# Minibinder designs against a putative acyl carrier protein homolog

The target was a putative acyl carrier protein homolog from Mycoplasmatota.

Target sequence: MNVRDVILKELRKFSNKEISDDSNIKDLNIDSLDLLQLVVTLEKNMQISISDEELLSIKTVKDIINIINKKKN

Starting binder: NEEEEDEEVERIRRLIERLIELLRERRRRLPRRRRLRRRYDKLIELLRQALNGSNDAFLKRHARKVVRFFKMIFGVDEEIDEIIREILA

Predicted complex (target, then binder):
Amino acid sequence: MNVRDVILKELRKFSNKEISDDSNIKDLNIDSLDLLQLVVTLEKNMQISISDEELLSIKTVKDIINIINKKKN
Amino acid sequence: NEEEEDEEVERIRRLIERLIELLRERRRRLPRRRRLRRRYDKLIELLRQALNGSNDAFLKRHARKVVRFFKMIFGVDEEIDEIIREILA
Repeated sequence: MNVRDVILKELRKFSNKEISDDSNIKDLNIDSLDLLQLVVTLEKNMQISISDEELLSIKTVKDIINIINKKKN
Repeated sequence: NEEEEDEEVERIRRLIERLIELLRERRRRLPRRRRLRRRYDKLIELLRQALNGSNDAFLKRHARKVVRFFKMIFGVDEEIDEIIREILA
């Protein structure tokens, strides 16, 4: 399963709304602790480290995808 | 060295356990329908996941990220802040 599909799978645990790469995290009704939980889950499952600055910069689903792709490469 | 790292991990583990107990006590005192109660539940779960992890490096990074983020976004009282400062030290 590719990175994008993994991220979307995790996001769907927090929101039943339609999700696209351009979706704003706040518009998906995902609060700050839910986002933290998502990030921690991704770090563990993919064995990567996401900095505090990267975490705070996340506004859209695409932001998450881009951060993870940089870590995997 | 490995002995110093193992002692550091164990110190952080004990501090996380202390924090969880404090959060549980405060959660018990909160009215049922408060957003703050749900916030404590989410934080406790995140901290428990750190304790149950099988990798000491992830435990330290995980715990530090969780407490730093919680303090930054929501603010904390002095008793919680003292434990957080010790975890981050």

All structures and binding effects described here were predicted, not measured.

## Where binder helices 2 and 3 met the target

The first design combined L46→I, F58→S and F69→I, which seemed to leave predicted affinity far below that of the starting binder. Originally, binder L46 on helix 2 lay against target L36 and Q37. On helix 3, F58 rested on target Q47, and F69 covered target S32, L36 and L55. The variant could not be placed reliably, so its contacts were unknown, though removing two aromatic rings may have cost too much packing. The starting binder remained the template, the best design so far and the basis for the next.

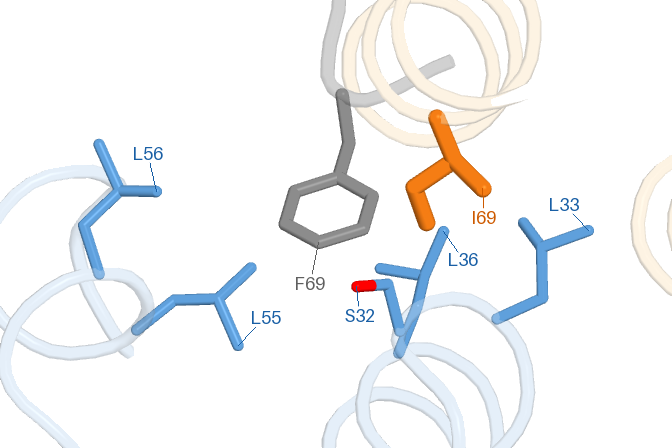
Binder F69→I, laid onto the earlier pose near target S32, L36 and L55, with the old side chain gray, the new one orange and target residues blue. Only one of the repeated predictions is pictured each time, with dashes for its possible hydrogen bonds; a bond that most other predictions lack is treated as absent in the text.

The predicted effect of R39→K, A50→V and F74→M on target engagement was a large improvement. Binder K39 leaned on target L33 as the arginine had, position 50 made no lasting contact either way, and M74, in a loop, gave up the phenylalanine's contact with target L33. The gains lay elsewhere: binder H62 now packed against and hydrogen-bonded to target E43, while binder F69 traded target S32 for D52. The binder may have settled differently, but the swapped residues' own contacts did not explain the gain. All three swaps were carried forward.

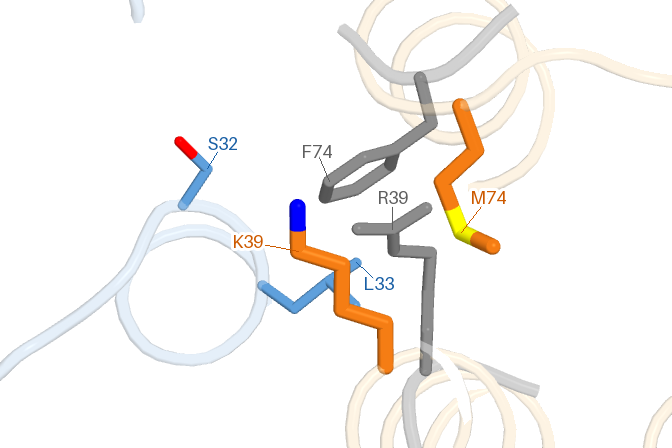
Binder R39→K and F74→M beside target S32 and L33.

Introducing L43→A, F58→Y and I73→P sharply decreased computed affinity. Binder I73, on helix 3, had sat against target S32 and L33, and proline held neither. Binder Y58 only brushed target E43, K44 and Q47, where phenylalanine had rested on Q47, and position 43 grazed target L33 before and after. Proline was a plausible culprit, since it removed packing and tends to disrupt helices. The template stayed as it was.

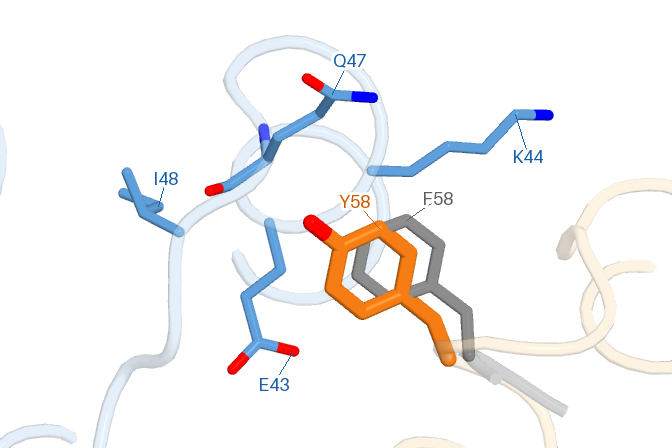
Binder F58→Y with target E43, K44, Q47 and I48.

The L43→Y, L46→M and F69→W variant was predicted to engage the target much less strongly than the template did, and was dropped. Binder Y43 lost the leucine's faint touch on target L33, M46 added that residue to its contacts with target L36 and Q37, and W69 kept target L36, L55 and L56 but lost D52. Binder Q49 also lost its hydrogen bond to target Q37, and binder H62 came off target V40. The larger rings may have disturbed the fit of their neighbours.

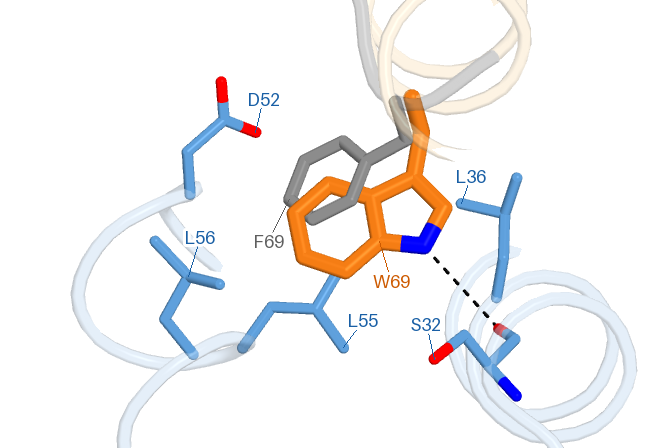
Binder F69→W among target L36, D52, L55 and L56.

Together, K39→R, L43→F and I73→V appeared to leave modelled affinity far lower. Binder position 39 stayed on target L33, and F43 now reached it properly, but V73 merely skimmed target S32, whereas isoleucine had covered both S32 and L33. Binder R61 gained target S49, and binder F69 lost target D52. Extra bulk at 43 apparently could not make up for the other changes, and none of the swaps was kept.

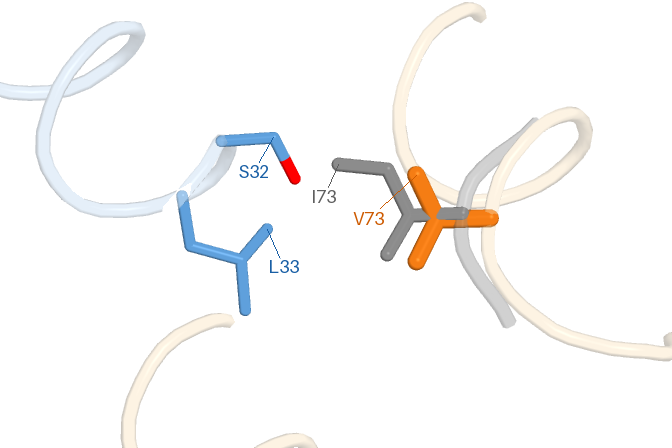
Binder I73→V next to target S32 and L33.

## Target V40 to K44, and the acidic pair D31 and D34

For Q49→Y and H62→Q, the computed effect on engagement was an improvement over the template. Binder Q49 had hydrogen-bonded to target Q37. Tyrosine instead spread over target V40, T41 and K44, with a backbone hydrogen bond to K44. Binder Q62 kept the histidine's hydrogen bond to target E43 and bonded to the backbone of target V40, where histidine had packed on both residues. Nearby, binder R61 gained packing and a hydrogen bond with target S49. A broad ring suits the methyl groups and lysine stem of this patch, although either swap could have supplied the gain. Both entered the template.

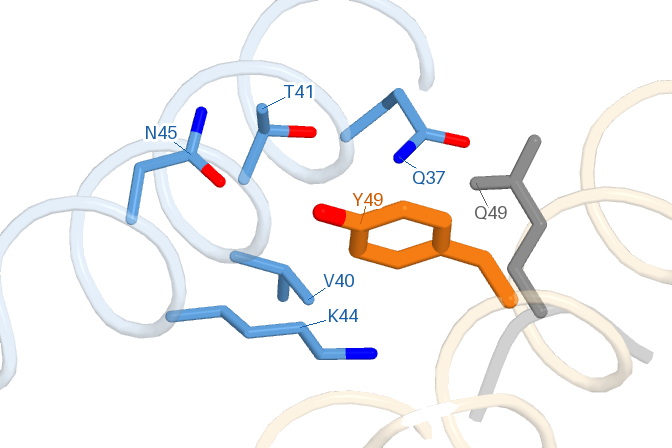
Binder Q49→Y with target Q37, V40, T41 and K44.

Putting K42→F, V50→Y and F58→M into the binder greatly decreased its predicted affinity. Binder K42 had formed salt bridges with target D31 and D34 while lying against L33. Binder V50 had only grazed target V40 and K44, and F58 had covered target E43, K44 and Q47. No trustworthy pose emerged for the variant, but phenylalanine cannot replace a positive charge beside two carboxylates, which was one likely cost. The template was retained.

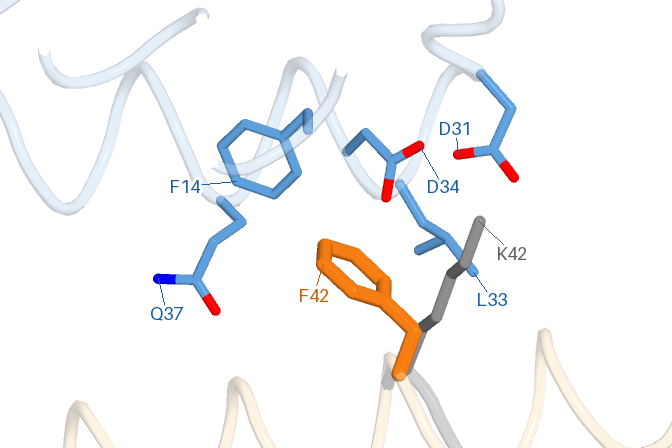
Binder K42→F, laid onto the earlier pose near target D31, L33 and D34.

The design carrying K42→L, E45→Q and F58→M was expected to bind far less strongly than the template, and was set aside. Binder L42 preserved the contact with target L33 but lost both salt bridges. Binder position 45 remained at the fringe of target Q37, and M58 met the same target residues as phenylalanine had. The lost charge pairing was therefore the most plausible explanation.

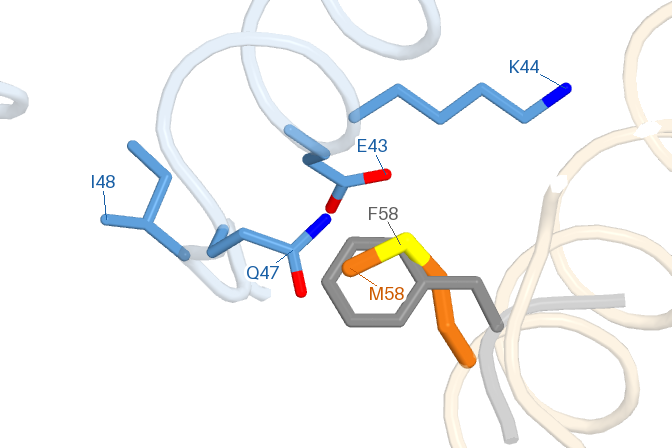
Binder F58→M against target E43, K44 and Q47.

It seemed that K42→R, N55→A and R68→M left predicted affinity much lower, so the template stood. Binder R42 retained the lysine's salt bridges and packing, and loop residue 55 lost only a glancing contact with target Q47. Binder M68, however, scarcely reached target D52, with which arginine had formed a salt bridge. Binder F69 also left that aspartate, and R61 lost a salt bridge to target E43, although binder K65 gained target L55. Weaker charge pairing along helix 3 probably contributed, without clearing the arginine at 42.

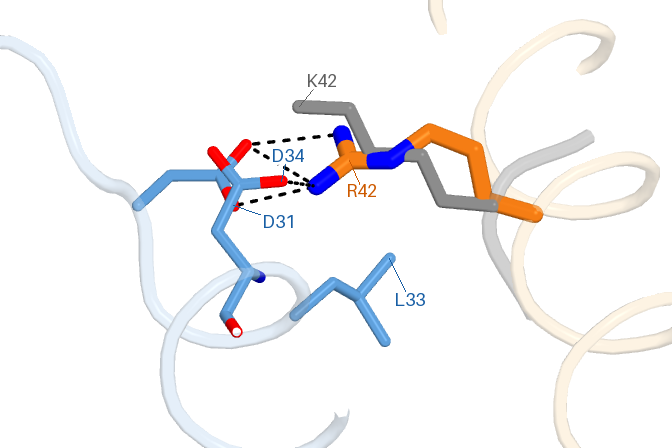
Binder K42→R with target D31, L33 and D34.

The modelled effect of Y49→Q, N52→R, V66→T and I73→V was a large reduction in engagement. Binder Q49 still touched target V40 and hydrogen-bonded with T41 and K44, but lacked the ring's packing on those two. Binder R52 lost the asparagine's backbone hydrogen bond to target K44, and V73 kept target L33 but not S32. Binder T66 firmed up a marginal contact with target L36, while R61 again lost its bridge to target E43. Thinner packing at 49 and 73 may have mattered, and the swaps were discarded.

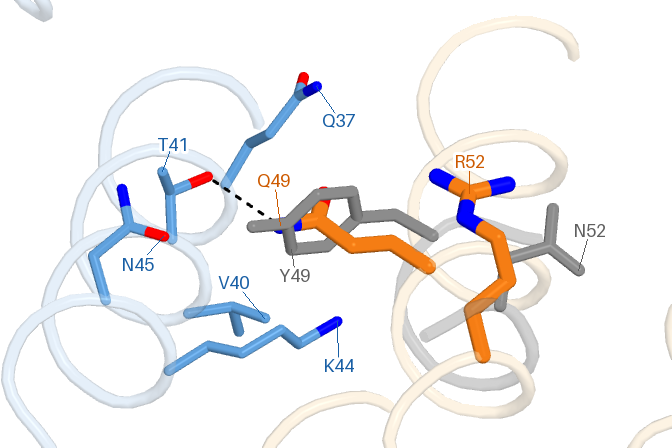
Binder Y49→Q and N52→R near target V40, T41 and K44.

## The target's leucines and their polar border

Introducing L43→V, E45→K, L46→I and F58→L increased predicted affinity. Binder V43 settled against target L33, where leucine had made no stable contact in this template, and K45 remained peripheral to target Q37. Other contacts shrank: binder I46 kept target L36 and Q37 but lost V40, L58 kept only target K44, and binder Y49 lost its backbone hydrogen bond. The new hydrophobic contact may have helped, as might a more positive charge facing the target's acidic residues, but the contacts explained the gain only partly. All four swaps joined the template, including L46→I, which had also been part of the poorly performing first design.

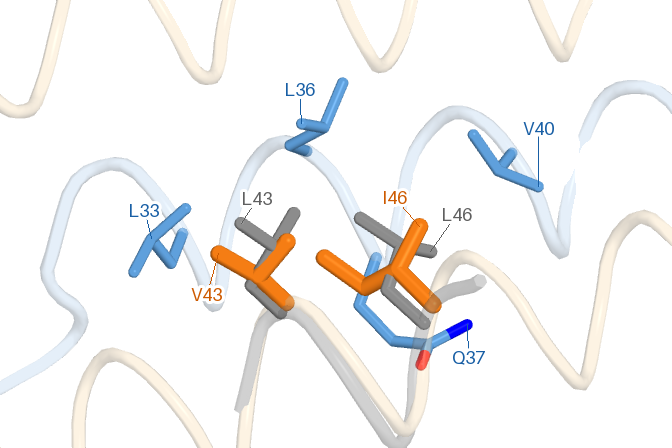
Binder L46→I and L43→V with target L33, L36, Q37 and V40.

The K42→R, N52→L, L58→F and F69→N variant engaged the target far less strongly than the template in the predictions, and was not kept. Binder R42 again preserved the salt bridges, position 52 stayed barely within reach of target K44, and F58 shifted from target K44 to Q47. The conspicuous loss was at binder 69, where phenylalanine had spanned target L36, D52, L55 and L56 and asparagine reached only L36. Binder M72 also left target L56. A small polar side chain was presumably a poor cover for these leucines.

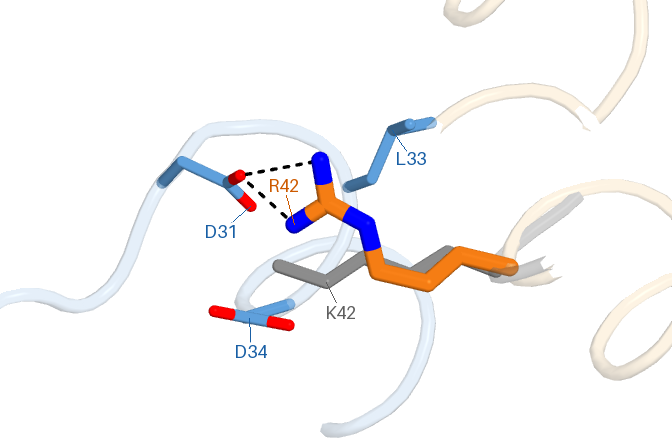
Binder K42→R beside target D31, L33 and D34.

The swaps R61→S, Q62→V and I73→E appeared to leave computed affinity lower. Serine gave up binder R61's salt bridge to target E43 and its hydrogen bond and packing with target S49. Binder V62 still touched target V40 but could not supply the glutamine's hydrogen bonds. Binder E73 stayed on target L33 and hydrogen-bonded to S32 in place of packing on it. Binder L58 and M72 also lost their contacts with target K44 and L56, respectively. Dismantling the polar network around target E43 was a likely cost, and the template was unchanged.

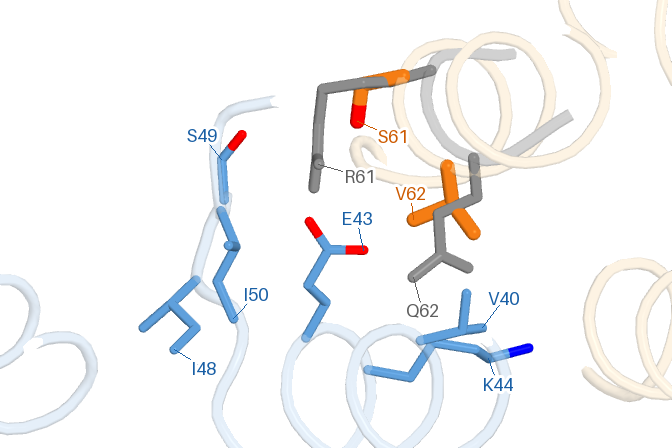
Binder Q62→V and R61→S with target V40, E43 and S49.

With I46→Y and Q62→W, predicted engagement was greatly reduced relative to the template, which stayed in place. Binder I46 had fitted against target L36 and Q37, and Q62 had hydrogen-bonded to target V40 and E43. The variant had no dependable pose to inspect. Two large rings might simply have overcrowded positions facing the same target helix.

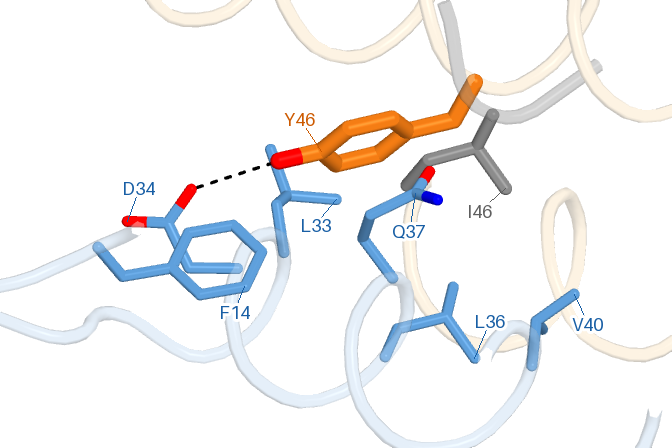
Binder I46→Y, laid onto the earlier pose near target L33, L36, Q37 and V40.

Bringing in Y49→H, N52→D, F69→R and I73→N steeply decreased modelled affinity, and none was carried forward. Many contacts survived. Binder H49 stayed on target V40 and K44 and hydrogen-bonded to T41, D52 still brushed target K44, and N73 kept target L33 while hydrogen-bonding to S32. Binder R69 lay across target L36, L55 and L56 but no longer met target D52. Binder K65 lost its salt bridge to that aspartate, and M72 lost target L56. Placing a charge among leucines probably carried a desolvation cost, however similar the contacts looked.

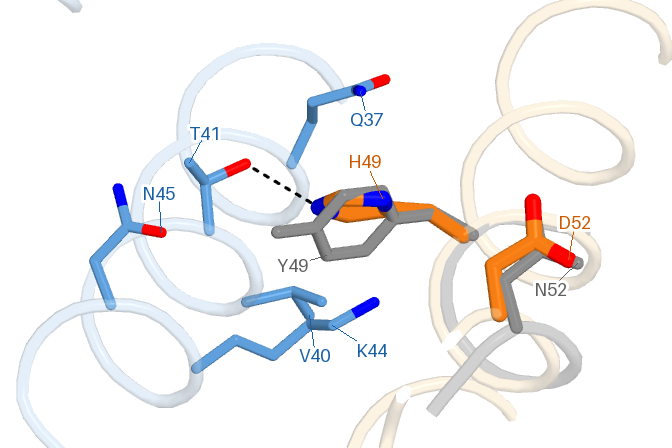
Binder Y49→H and N52→D alongside target V40, T41 and K44.

The R61→Y, R68→P and F69→P variant was predicted to hold the target much less strongly than the template did. Binder Y61 packed on target E43 and S49 and hydrogen-bonded to E43 and the I50 backbone, but the arginine's salt bridge was gone. Binder P68 lost the bridge to target D52, and P69 retained only a trace of contact with target L36. Binder M72 and I73 also lost packing. Consecutive prolines probably distorted helix 3, and new contacts from binder I46 and F70 to target L33 did not compensate. These swaps were dropped.

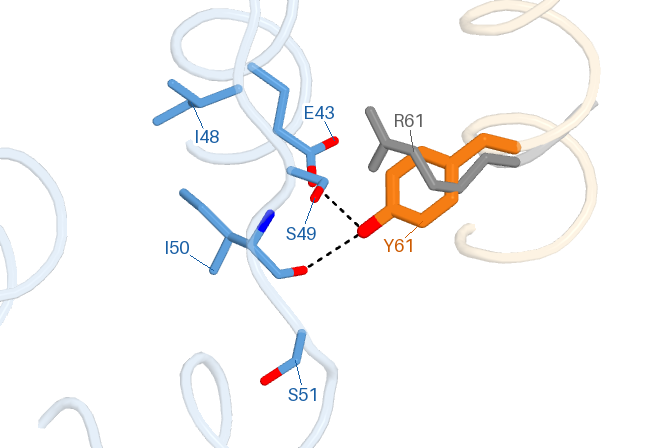
Binder R61→Y with target E43, S49 and I50.

## The whole interface

The best design overall was the eleventh, predicted to bind far better than the starting binder. It carried R39→K, L43→V, E45→K, L46→I, Q49→Y, A50→V, F58→L, H62→Q and F74→M.

Final binder: NEEEEDEEVERIRRLIERLIELLRERRRRLPRRRRLRRKYDKVIKILRYVLNGSNDALLKRQARKVVRFFKMIMGVDEEIDEIIREILA

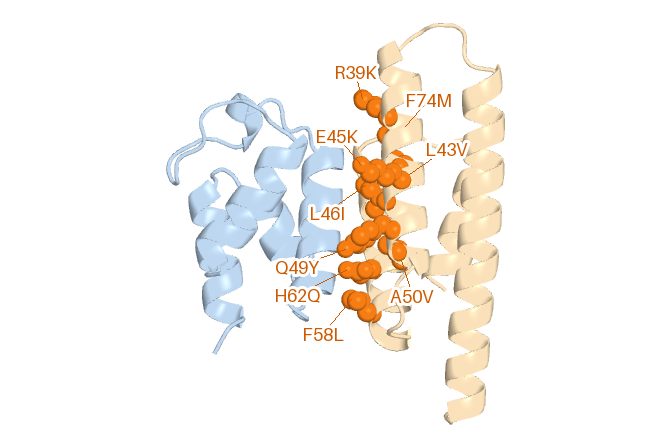
The final complex, with the target pale blue, the binder pale orange and side chains that differ from the start as orange spheres.

Because swaps always came in groups, preferences at single positions remained inferences. The predictions favored hydrophobic cover for the target's leucines: binder V43 and I73, with the stems of K39 and K42, on target L33; binder I46 and V66 on target L36; and binder F69 across target L36, L55 and L56, assisted by M72. They also favored binder Y49 lying over target V40, T41 and K44, with L58 alongside.

Around that packing, the predictions favored positive charges and hydrogen bonds. Binder K42 paired with target D31 and D34, binder R61, K65 and R68 met target E43 and D52, and binder Q62 bonded to target E43 and the V40 backbone.

Every design that replaced binder K42, R68, F69 or I73 fared worse in the predictions, even with swaps as mild as K42→R or I73→V. The changes to avoid were those that removed the salt bridges, put aromatic bulk at binder 43 or 46 or tryptophan at 62, placed polar side chains at 69 or 73, or introduced proline into helix 3.